# Fitting a minibinder to an arsenical resistance repressor

The target was a bacterial arsenical resistance operon repressor, a DNA-binding protein that controls genes for coping with arsenic. Its binding site combined a helix face with neighboring strands and loops, offering a mix of hydrophobic surfaces, polar groups and positive charges.

The target sequence: MATTRALSGTSQTQQGEAFDDCGPDLPPMLVPRAEELAAVAKALSDPVRLRIFHHIAANSCSSVCACHLPEMFGVSQPTLSHHLKKLLEAGLIDKEMRGRWAHFTLRAEGLDTFREFLADLPL

The starting design, a 68-residue minibinder with four helices: SSPREEVIHYHFFGGPESPEEFAEAAREMMGSSEEAAEVVEEMLREWGPDMTEEERAMVEEALRILRA

Modelled complex:
């Protein structure tokens, strides 16, 4: 098969080299890794929630109070609470109470698996 | 911010663990059970339809505690 193509400087070599250039099939991603990545993607799949996440991430130097977020994003208090819970549950943000005021910061480690996944793609 | 705003914020974002904890915090912030009850009742009127069953049940129980 491939060895005869390599020994021949004509059609056999071209045939084997084209096949060998593709390489062998890679195994599929393991389920636990796929589940971790999917959880992050699902948490960011809502455009409003993505905008909220980005705002927190961009301003995490000094933390972000939830105080003005409903007005800023044009959502009700319960809707904002729902979005923040989804981001917390995905491990993408952290909450800290300052008195009775909730503040949020980026949890940088939350994207590590997703960043590694993207970096490993043959782009 | 006002004590009313603080009660509302604490419910939605602060995460009290129980109706008792929320009721006590609301009483403390407002200065009386009566004033706290008024805020909690307003929360039900304004945001009750948007709350989950679980969230509404906590707020309703806190209201009962404040009015006991």
């Amino acid at each position: 098969m491939a060895t005869t193509r390599a020994l021949s400087g004509t059609s056999q070599t071209q045939q084997g080299e084209a096949f060998d250039d593709c390489g062998p099939d890679l195994p599929p991603m393991l389920v636990p890794r796929a589940e971790e990545l999917a959880a992050v993607a699902k948490a960011l799949s809502d455009p409003v929630r993505l905008r909220i996440f980005h705002h927190i991430a961009a301003n995490s130097c000094s933390s972000v109070c939830a105080c003005h977020l409903p007005e800023m994003f044009g959502v009700s208090q319960p809707t904002l609470s729902h979005h923040l819970k989804k981001l917390l549950e995905a491990g993408l943000i952290d909450k800290e109470m300052r008195g009775r005021w909730a503040h949020f910061t980026l949890r940088a480690e939350g994207l590590d698996t997703f960043r590694e996944f993207l970096a490993d793609l043959p782009l | 911010s006002s004590p009313r705003e603080e009660v509302i914020h604490y419910h939605f974002f602060g995460g009290p663990e129980s109706p008792e904890e929320f009721a006590e915090a609301a009483r403390e912030m407002m200065g009386s059970s009566e004033e706290a009850a008024e805020v909690v009742e307003e929360m039900l009127r304004e945001w009750g339809p948007d709350m989950t069953e679980e969230e509404r049940a906590m707020v309703e129980e806190a209201l009962r505690i404040l009015r006991a």

Every structure and change in binding described here was computed, and none was measured. A script chose the replacements, making each variant from the running best, which at first was the starting design.

## The binder's outer surface and first helix

The first replacement, A57E, changed an alanine in the binder's fourth helix that had no lasting contact with the target. For this variant, predicted affinity held about steady, and the starting design stayed. The glutamate found no partner either, which probably explained why the added charge mattered so little.

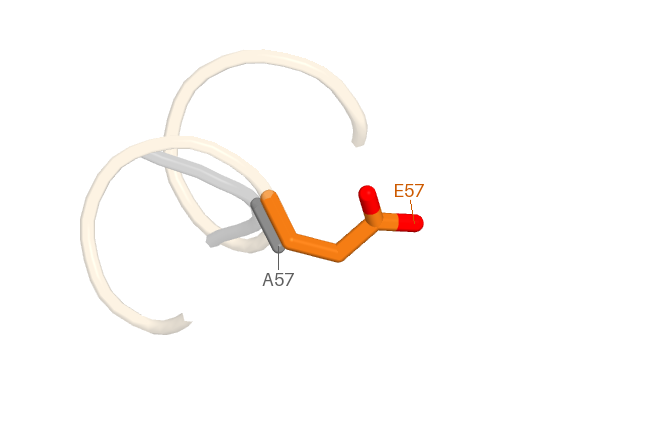
A57E in close-up, with the old side chain gray and the new one orange; target residues, blue in other close-ups, are too distant to appear. The close-ups each come from a single predicted structure, whose polar contacts are dashed; the description keeps to bonds found in a majority of the models.

H9L replaced a first-helix histidine that lay against the target's Ala66, Cys67, Trp101 and Ala102 and hydrogen-bonded to the Ala102 backbone. The prediction placed it far below the running best. No reliable bound arrangement emerged. Leucine has neither a flat ring nor a side-chain hydrogen-bonding group, and either loss could have mattered.

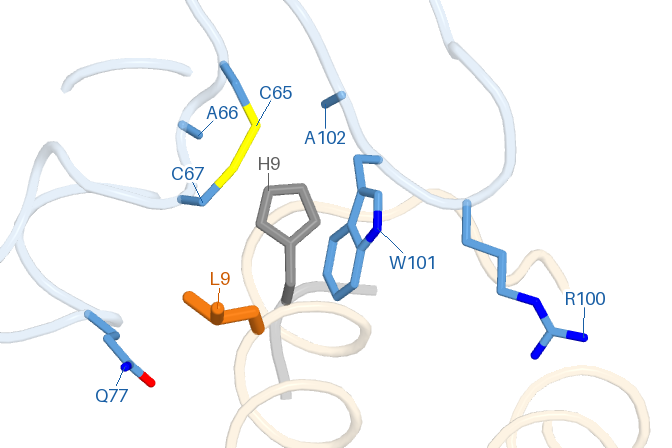
H9L, with target residues including Ala66, Cys67, Trp101 and Ala102.

Next door, I8N changed an isoleucine that rested on the target's Gln77. With this replacement, affinity was expected to fall sharply. The binder could not be placed with confidence, so the cause was uncertain, though the starting design may have depended on that nonpolar contact.

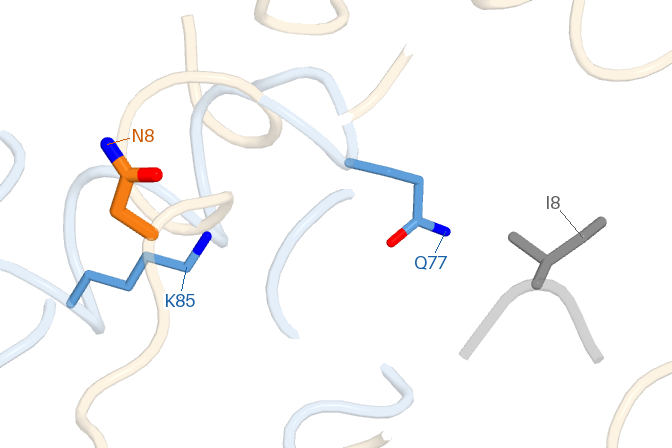
I8N laid onto the earlier design's pose, with target Gln77 and Lys85.

E6R reversed the charge of a first-helix glutamate lying against the target's Arg100 and Trp101. For this variant, predicted affinity declined. Its position on the target was unresolved, but repulsion between the new arginine and target Arg100 was a plausible cause.

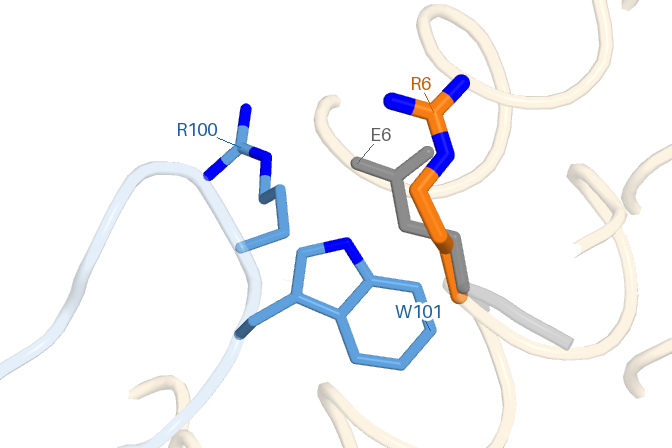
E6R beside target Arg100 and Trp101.

## Around the target's Pro78 and Arg100

V40L, E46K and W47D came together in the binder's third helix. Of the old residues, only Trp47 had steady contacts, with the target's Gln77 and Pro78. The computed ranking put the variant above the running best, and all three replacements were carried forward.

The binder's Asp47 still touched target Pro78, while its Leu40 and Lys46 stayed out of the interface. Binder Asp50 gained a hydrogen bond to target Ser76, and binder Gly14 lost its backbone bond to target Lys95. Removing the bulky tryptophan may have let the helix settle differently, but no single replacement could be credited.

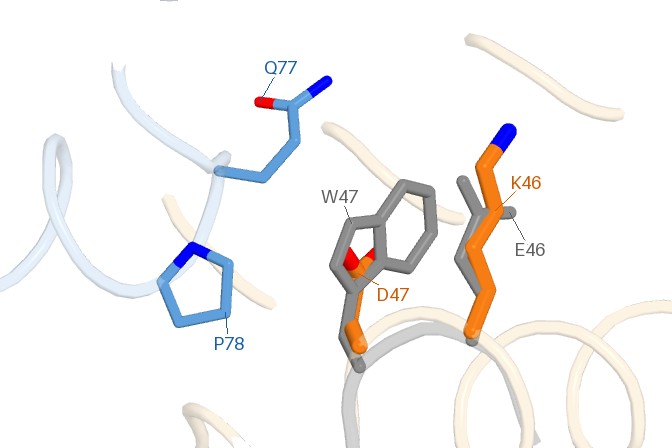
W47D and E46K, with target Gln77 and Pro78.

H11F changed a first-helix histidine that made no persistent contact with the target. With phenylalanine there, affinity was expected to increase, and the variant became the running best. The new ring did not engage the target either, although binder Met51 now reached target Pro78 and binder Phe13 left target Gln77. The effect was presumably indirect, perhaps through packing within the binder.

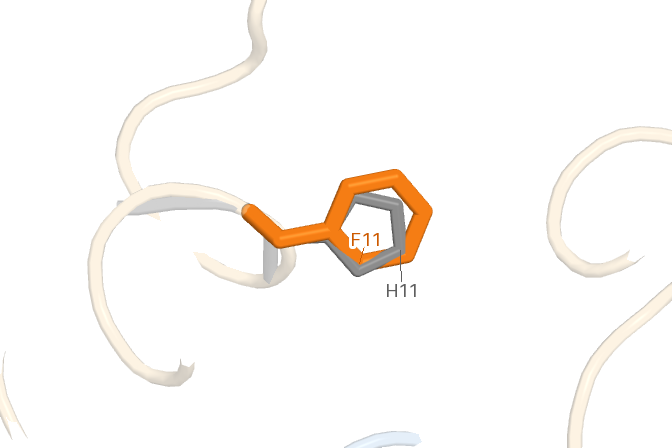
H11F, with no target residue near enough to draw.

H9Y put a larger ring where the binder's histidine touched target Ala66, Cys67 and Trp101 and bonded to the Ala102 backbone. Predicted affinity for this variant dropped steeply. Tyrosine contacted the target's Cys67, Gln77 and Trp101, and its hydrogen bond went to the Cys67 backbone instead. Together with H9L, this suggested that the spot suited histidine's particular size and bonding geometry.

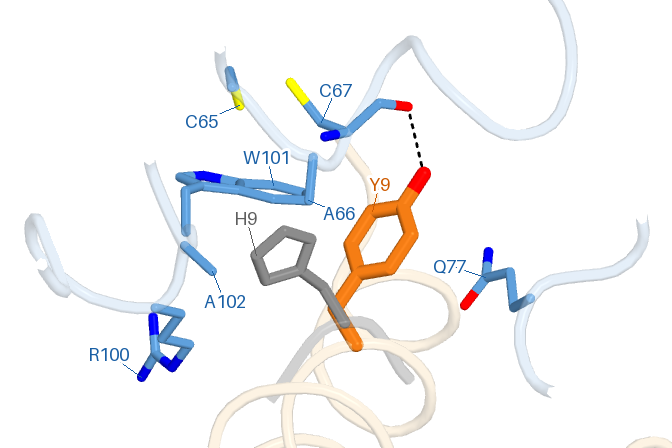
H9Y, with target residues including Cys67, Gln77, Trp101 and Ala102.

A25Y, M29D and D47R spanned the binder's second and third helices. Its Ala25 had grazed target Arg100, its Met29 had leaned on that arginine, and its Asp47 had touched target Pro78. The prediction placed the combination below the running best.

Binder Tyr25 hydrogen-bonded to target Arg100, binder Asp29 and Glu6 formed salt bridges with it, and binder Arg47 bonded to target Gln77. However, Arg100 lost its contact with binder Tyr10 and its salt bridge with binder Glu28. The new polar pairings may not have repaid the displaced ones and the cost of shedding water.

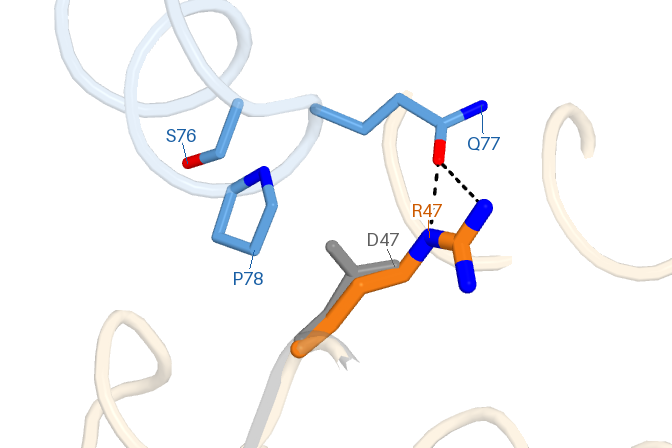
D47R beside target Ser76, Gln77 and Pro78.

D47V alone exchanged the binder's aspartate on target Pro78 for a small hydrophobic residue. Affinity was expected to stay put, so the aspartate remained. Valine kept the proline contact, and the binder's Ile8 and Phe13 settled against target Gln77. A negative charge was apparently not essential at this position.

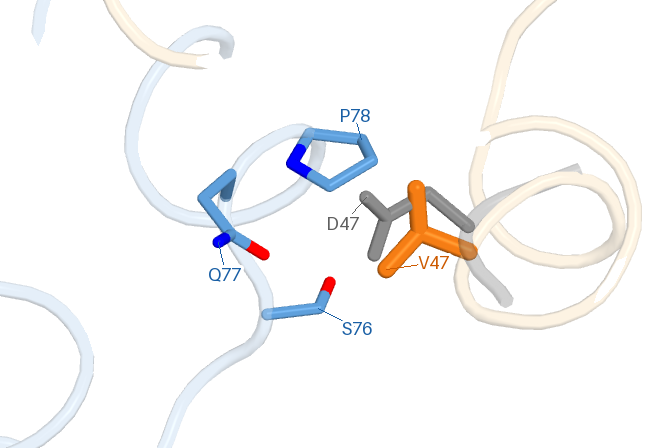
D47V beside target Ser76, Gln77 and Pro78.

## The first helix along the target's helix and strands

The next variant combined E5D, F13I and D47T. Binder Glu5 had brushed target Trp101, and binder Asp47 had met target Pro78. Binder Phe13 had nestled among the target's Ala66, Leu80, Ser81 and Leu84, with its backbone bonded to target Lys95. For this variant, modelled affinity declined greatly.

The binder's Asp5 and Thr47 kept the old contacts, while its Ile13 lost target Ala66 and reached Ala102 and Phe104. Other losses included the bond from binder Asp50 to target Ser76. A branched side chain may have filled the hydrophobic pocket less well than a ring, though the accompanying replacements left the blame uncertain.

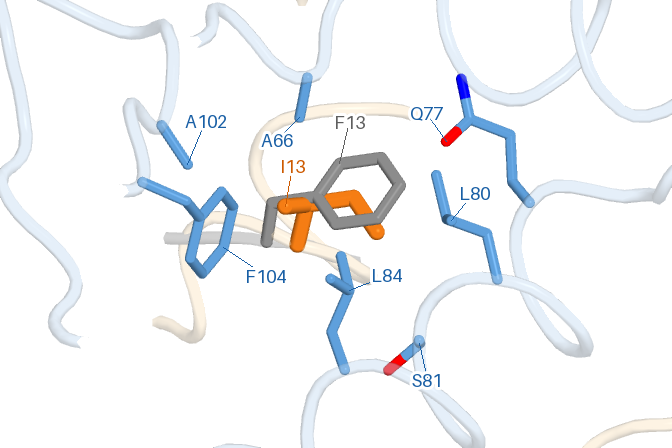
F13I, with target residues including Ala66, Leu80, Leu84 and Phe104.

E6R, I8R and A25V changed the binder glutamate on target Arg100 and Trp101, the isoleucine now only grazing target Gln77, and the alanine at the edge of Arg100. The computed ranking put them below the running best. Binder Arg8 hydrogen-bonded to target Gln77 and binder Val25 met target Arg100, but binder Arg6 retained only the tryptophan contact. Added positive charge near Arg100 may have outweighed the gains.

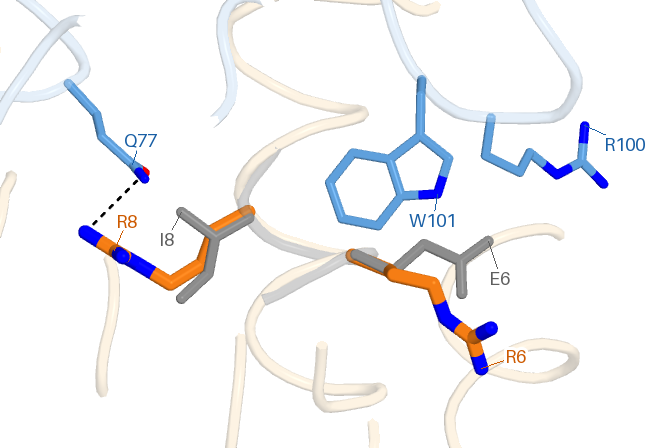
E6R and I8R, with target Gln77, Arg100 and Trp101.

E5R, E6P and F13V all fell in the first helix. The two glutamates had bordered target Trp101, the second also touching Arg100, and the phenylalanine had occupied the pocket by target Leu80 and Leu84. With these replacements, affinity was expected to decrease sharply. There was no trustworthy complex to inspect. Proline can disrupt a helix and valine could have underfilled the pocket, but neither effect was separable from the charge reversal.

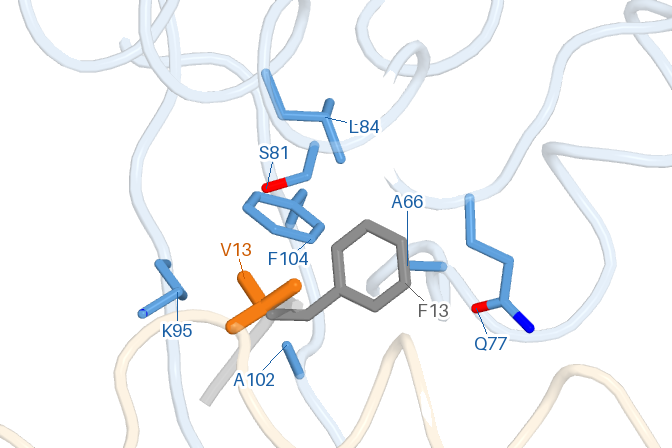
F13V laid onto the earlier design's pose, with target residues including Ala66, Leu84 and Lys95.

F12L replaced the binder's neighboring phenylalanine, which lay across target Gln77, Pro78 and Ser81 and bonded through its backbone to that serine. Predicted affinity for this variant fell a long way. Leucine touched the same residues, but the hydrogen bond disappeared. The broad ring probably provided a fit, and a backbone position, that leucine could not reproduce.

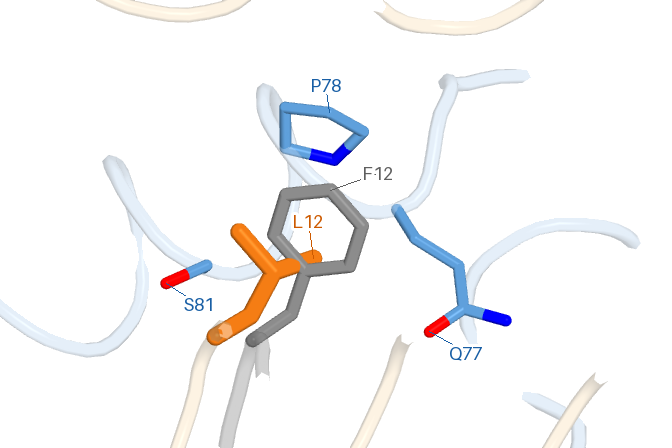
F12L against target Gln77, Pro78 and Ser81.

F13D put a charge in place of the binder ring surrounded by target Ala66, Leu80, Ser81 and Leu84. The prediction ranked it far below the running best. The aspartate sat elsewhere, forming a salt bridge with target Arg49 and hydrogen bonds with target His82, close to the like charge of target Asp46. Binder Phe12 also lost its hold on target Ser81. The cost of burying a charge in the hydrophobic pocket likely drove the shift.

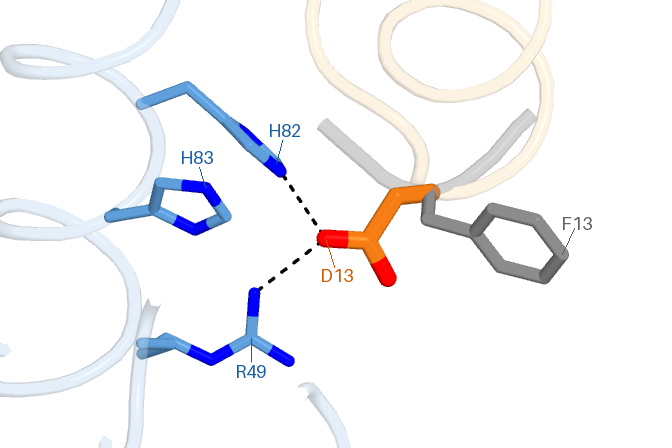
F13D, with the old binder laid onto the new pose and target Arg49, His82 and His83 drawn.

## From the target's Gln77 across to Trp101

I8N was tried again, now in a binder whose isoleucine only skimmed target Gln77. In this setting, affinity was expected to increase, and the replacement joined the running best.

Asparagine also made only glancing contact, while binder Phe13 regained target Gln77 and binder Phe12 stopped pressing against target Ser81. These small shifts did not clearly explain the gain. The same replacement had fared far worse in the starting design, so the intervening changes may have freed this position to take a polar residue.

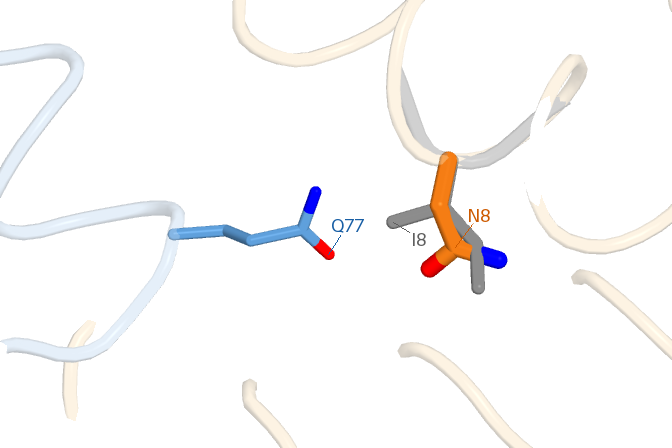
I8N beside target Gln77.

S1Q lengthened the binder's first residue, a loop serine that rested on target Trp101. For this variant, computed affinity was about unchanged, and serine stayed. Glutamine made no lasting contact, suggesting that the interaction at this end of the chain contributed little.

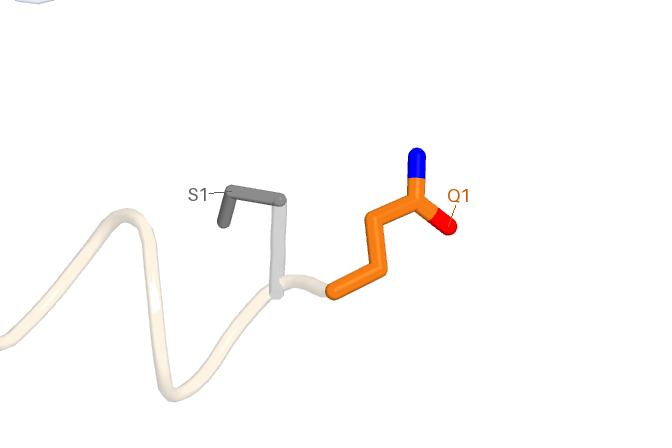
S1Q, with the old binder laid onto the new pose and no target residue near enough to draw.

E5N, F13Q and E28M altered the binder's light touch on target Trp101, its ring in the pocket by target Leu80 and Leu84, and its salt bridge to target Arg100. The prediction placed this variant far below the running best. No dependable binding arrangement was found. A polar amide in the pocket and the removal of a charge pair were both plausible causes.

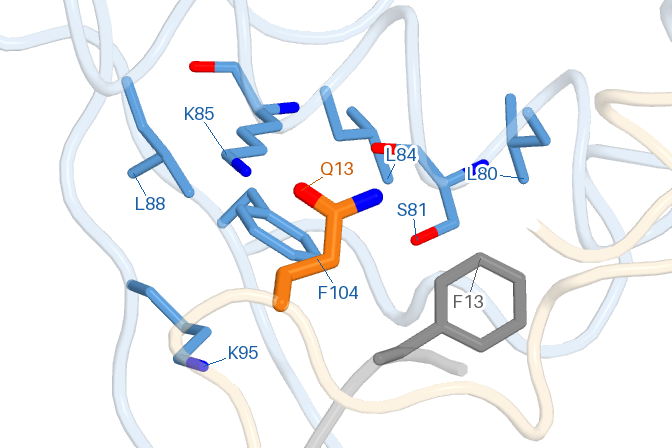
F13Q laid onto the earlier design's pose, with target residues including Leu80, Leu84 and Phe104.

F12I replaced the binder ring lying on target Gln77 and Pro78, at a residue whose backbone bonded to target Ser81. With isoleucine there, a large loss of affinity was expected. The glutamine and proline contacts survived, but the serine bond went, as did a hydrogen bond from binder Glu55 to target His82. As with leucine, hydrophobicity alone seemed insufficient.

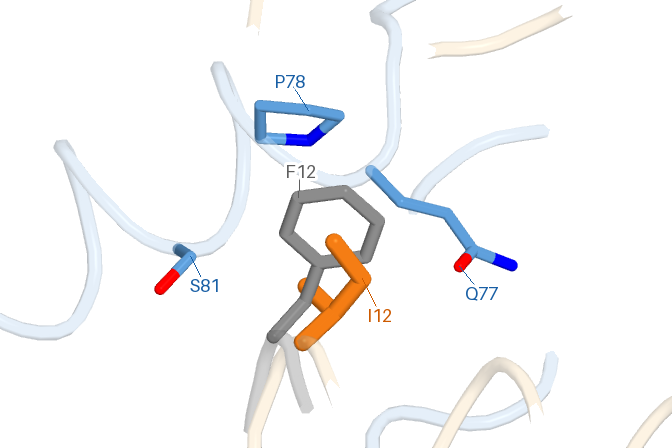
F12I against target Gln77, Pro78 and Ser81.

E6R returned on its own, replacing the binder glutamate that still lay against target Arg100 and Trp101. For this variant, predicted affinity declined. Arginine kept both contacts, while binder His9 gained packing against target Ala102 and binder Phe13 lost target Gln77. Placing a positive charge near target Arg100 remained a reasonable explanation for every variant containing E6R.

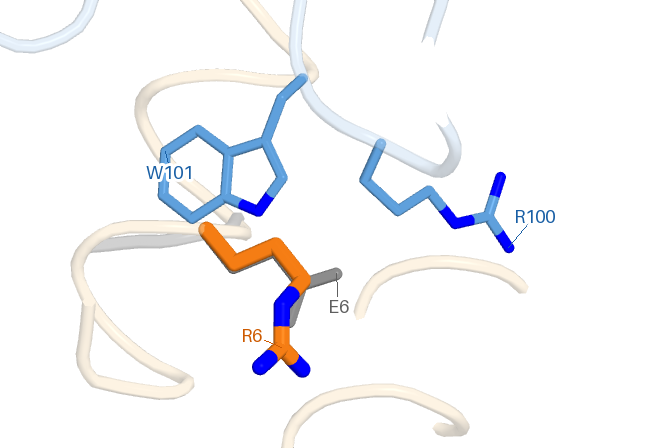
E6R with target Arg100 and Trp101.

## The whole interface

The best design overall carried I8N, H11F, V40L, E46K and W47D. It was predicted to bind far better than the start, and its interface was modelled with confidence.

Its sequence: SSPREEVNHYFFFGGPESPEEFAEAAREMMGSSEEAAEVLEEMLRKDGPDMTEEERAMVEEALRILRA

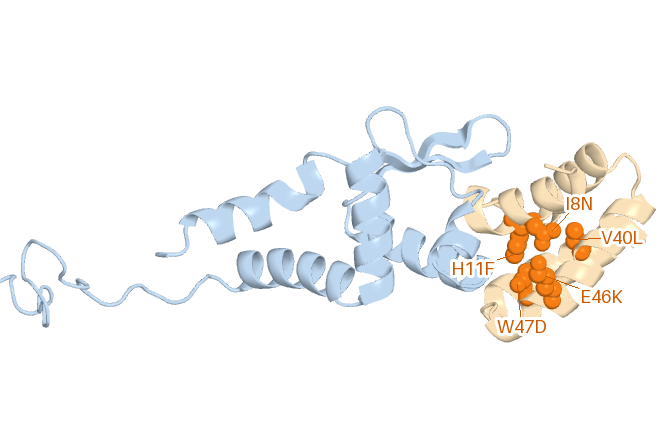
The final complex, with the target pale blue, the binder pale orange and side chains that differ from the start shown as orange spheres.

The predictions favored an interface built on the binder's His9, Phe12 and Phe13. Position 9 suited a compact ring able to hydrogen-bond to the backbone of target Ala102. Position 12 suited an aromatic face over target Gln77 and Pro78, with its backbone bonded to target Ser81. Position 13 suited a large hydrophobic ring among target Ala66, Leu80 and Leu84, although only aspartate was tested there alone.

Around target Arg100, the favored design kept the binder's acidic Glu6 and Glu28, with its Tyr10 and Met29 supplying packing. Near target Pro78, binder position 47 accepted aspartate or valine about equally, while binder Asp50 bonded to target Ser76. The predicted gains came from replacements at the rim of the interface or away from it, and asparagine at binder position 8 helped only after other changes.

The predictions argued against aliphatic substitutes for the binder's central rings, tyrosine at position 9, a negative charge at position 13 and arginine at position 6. They favored preserving those rings and their hydrogen bonds while adjusting the residues around them.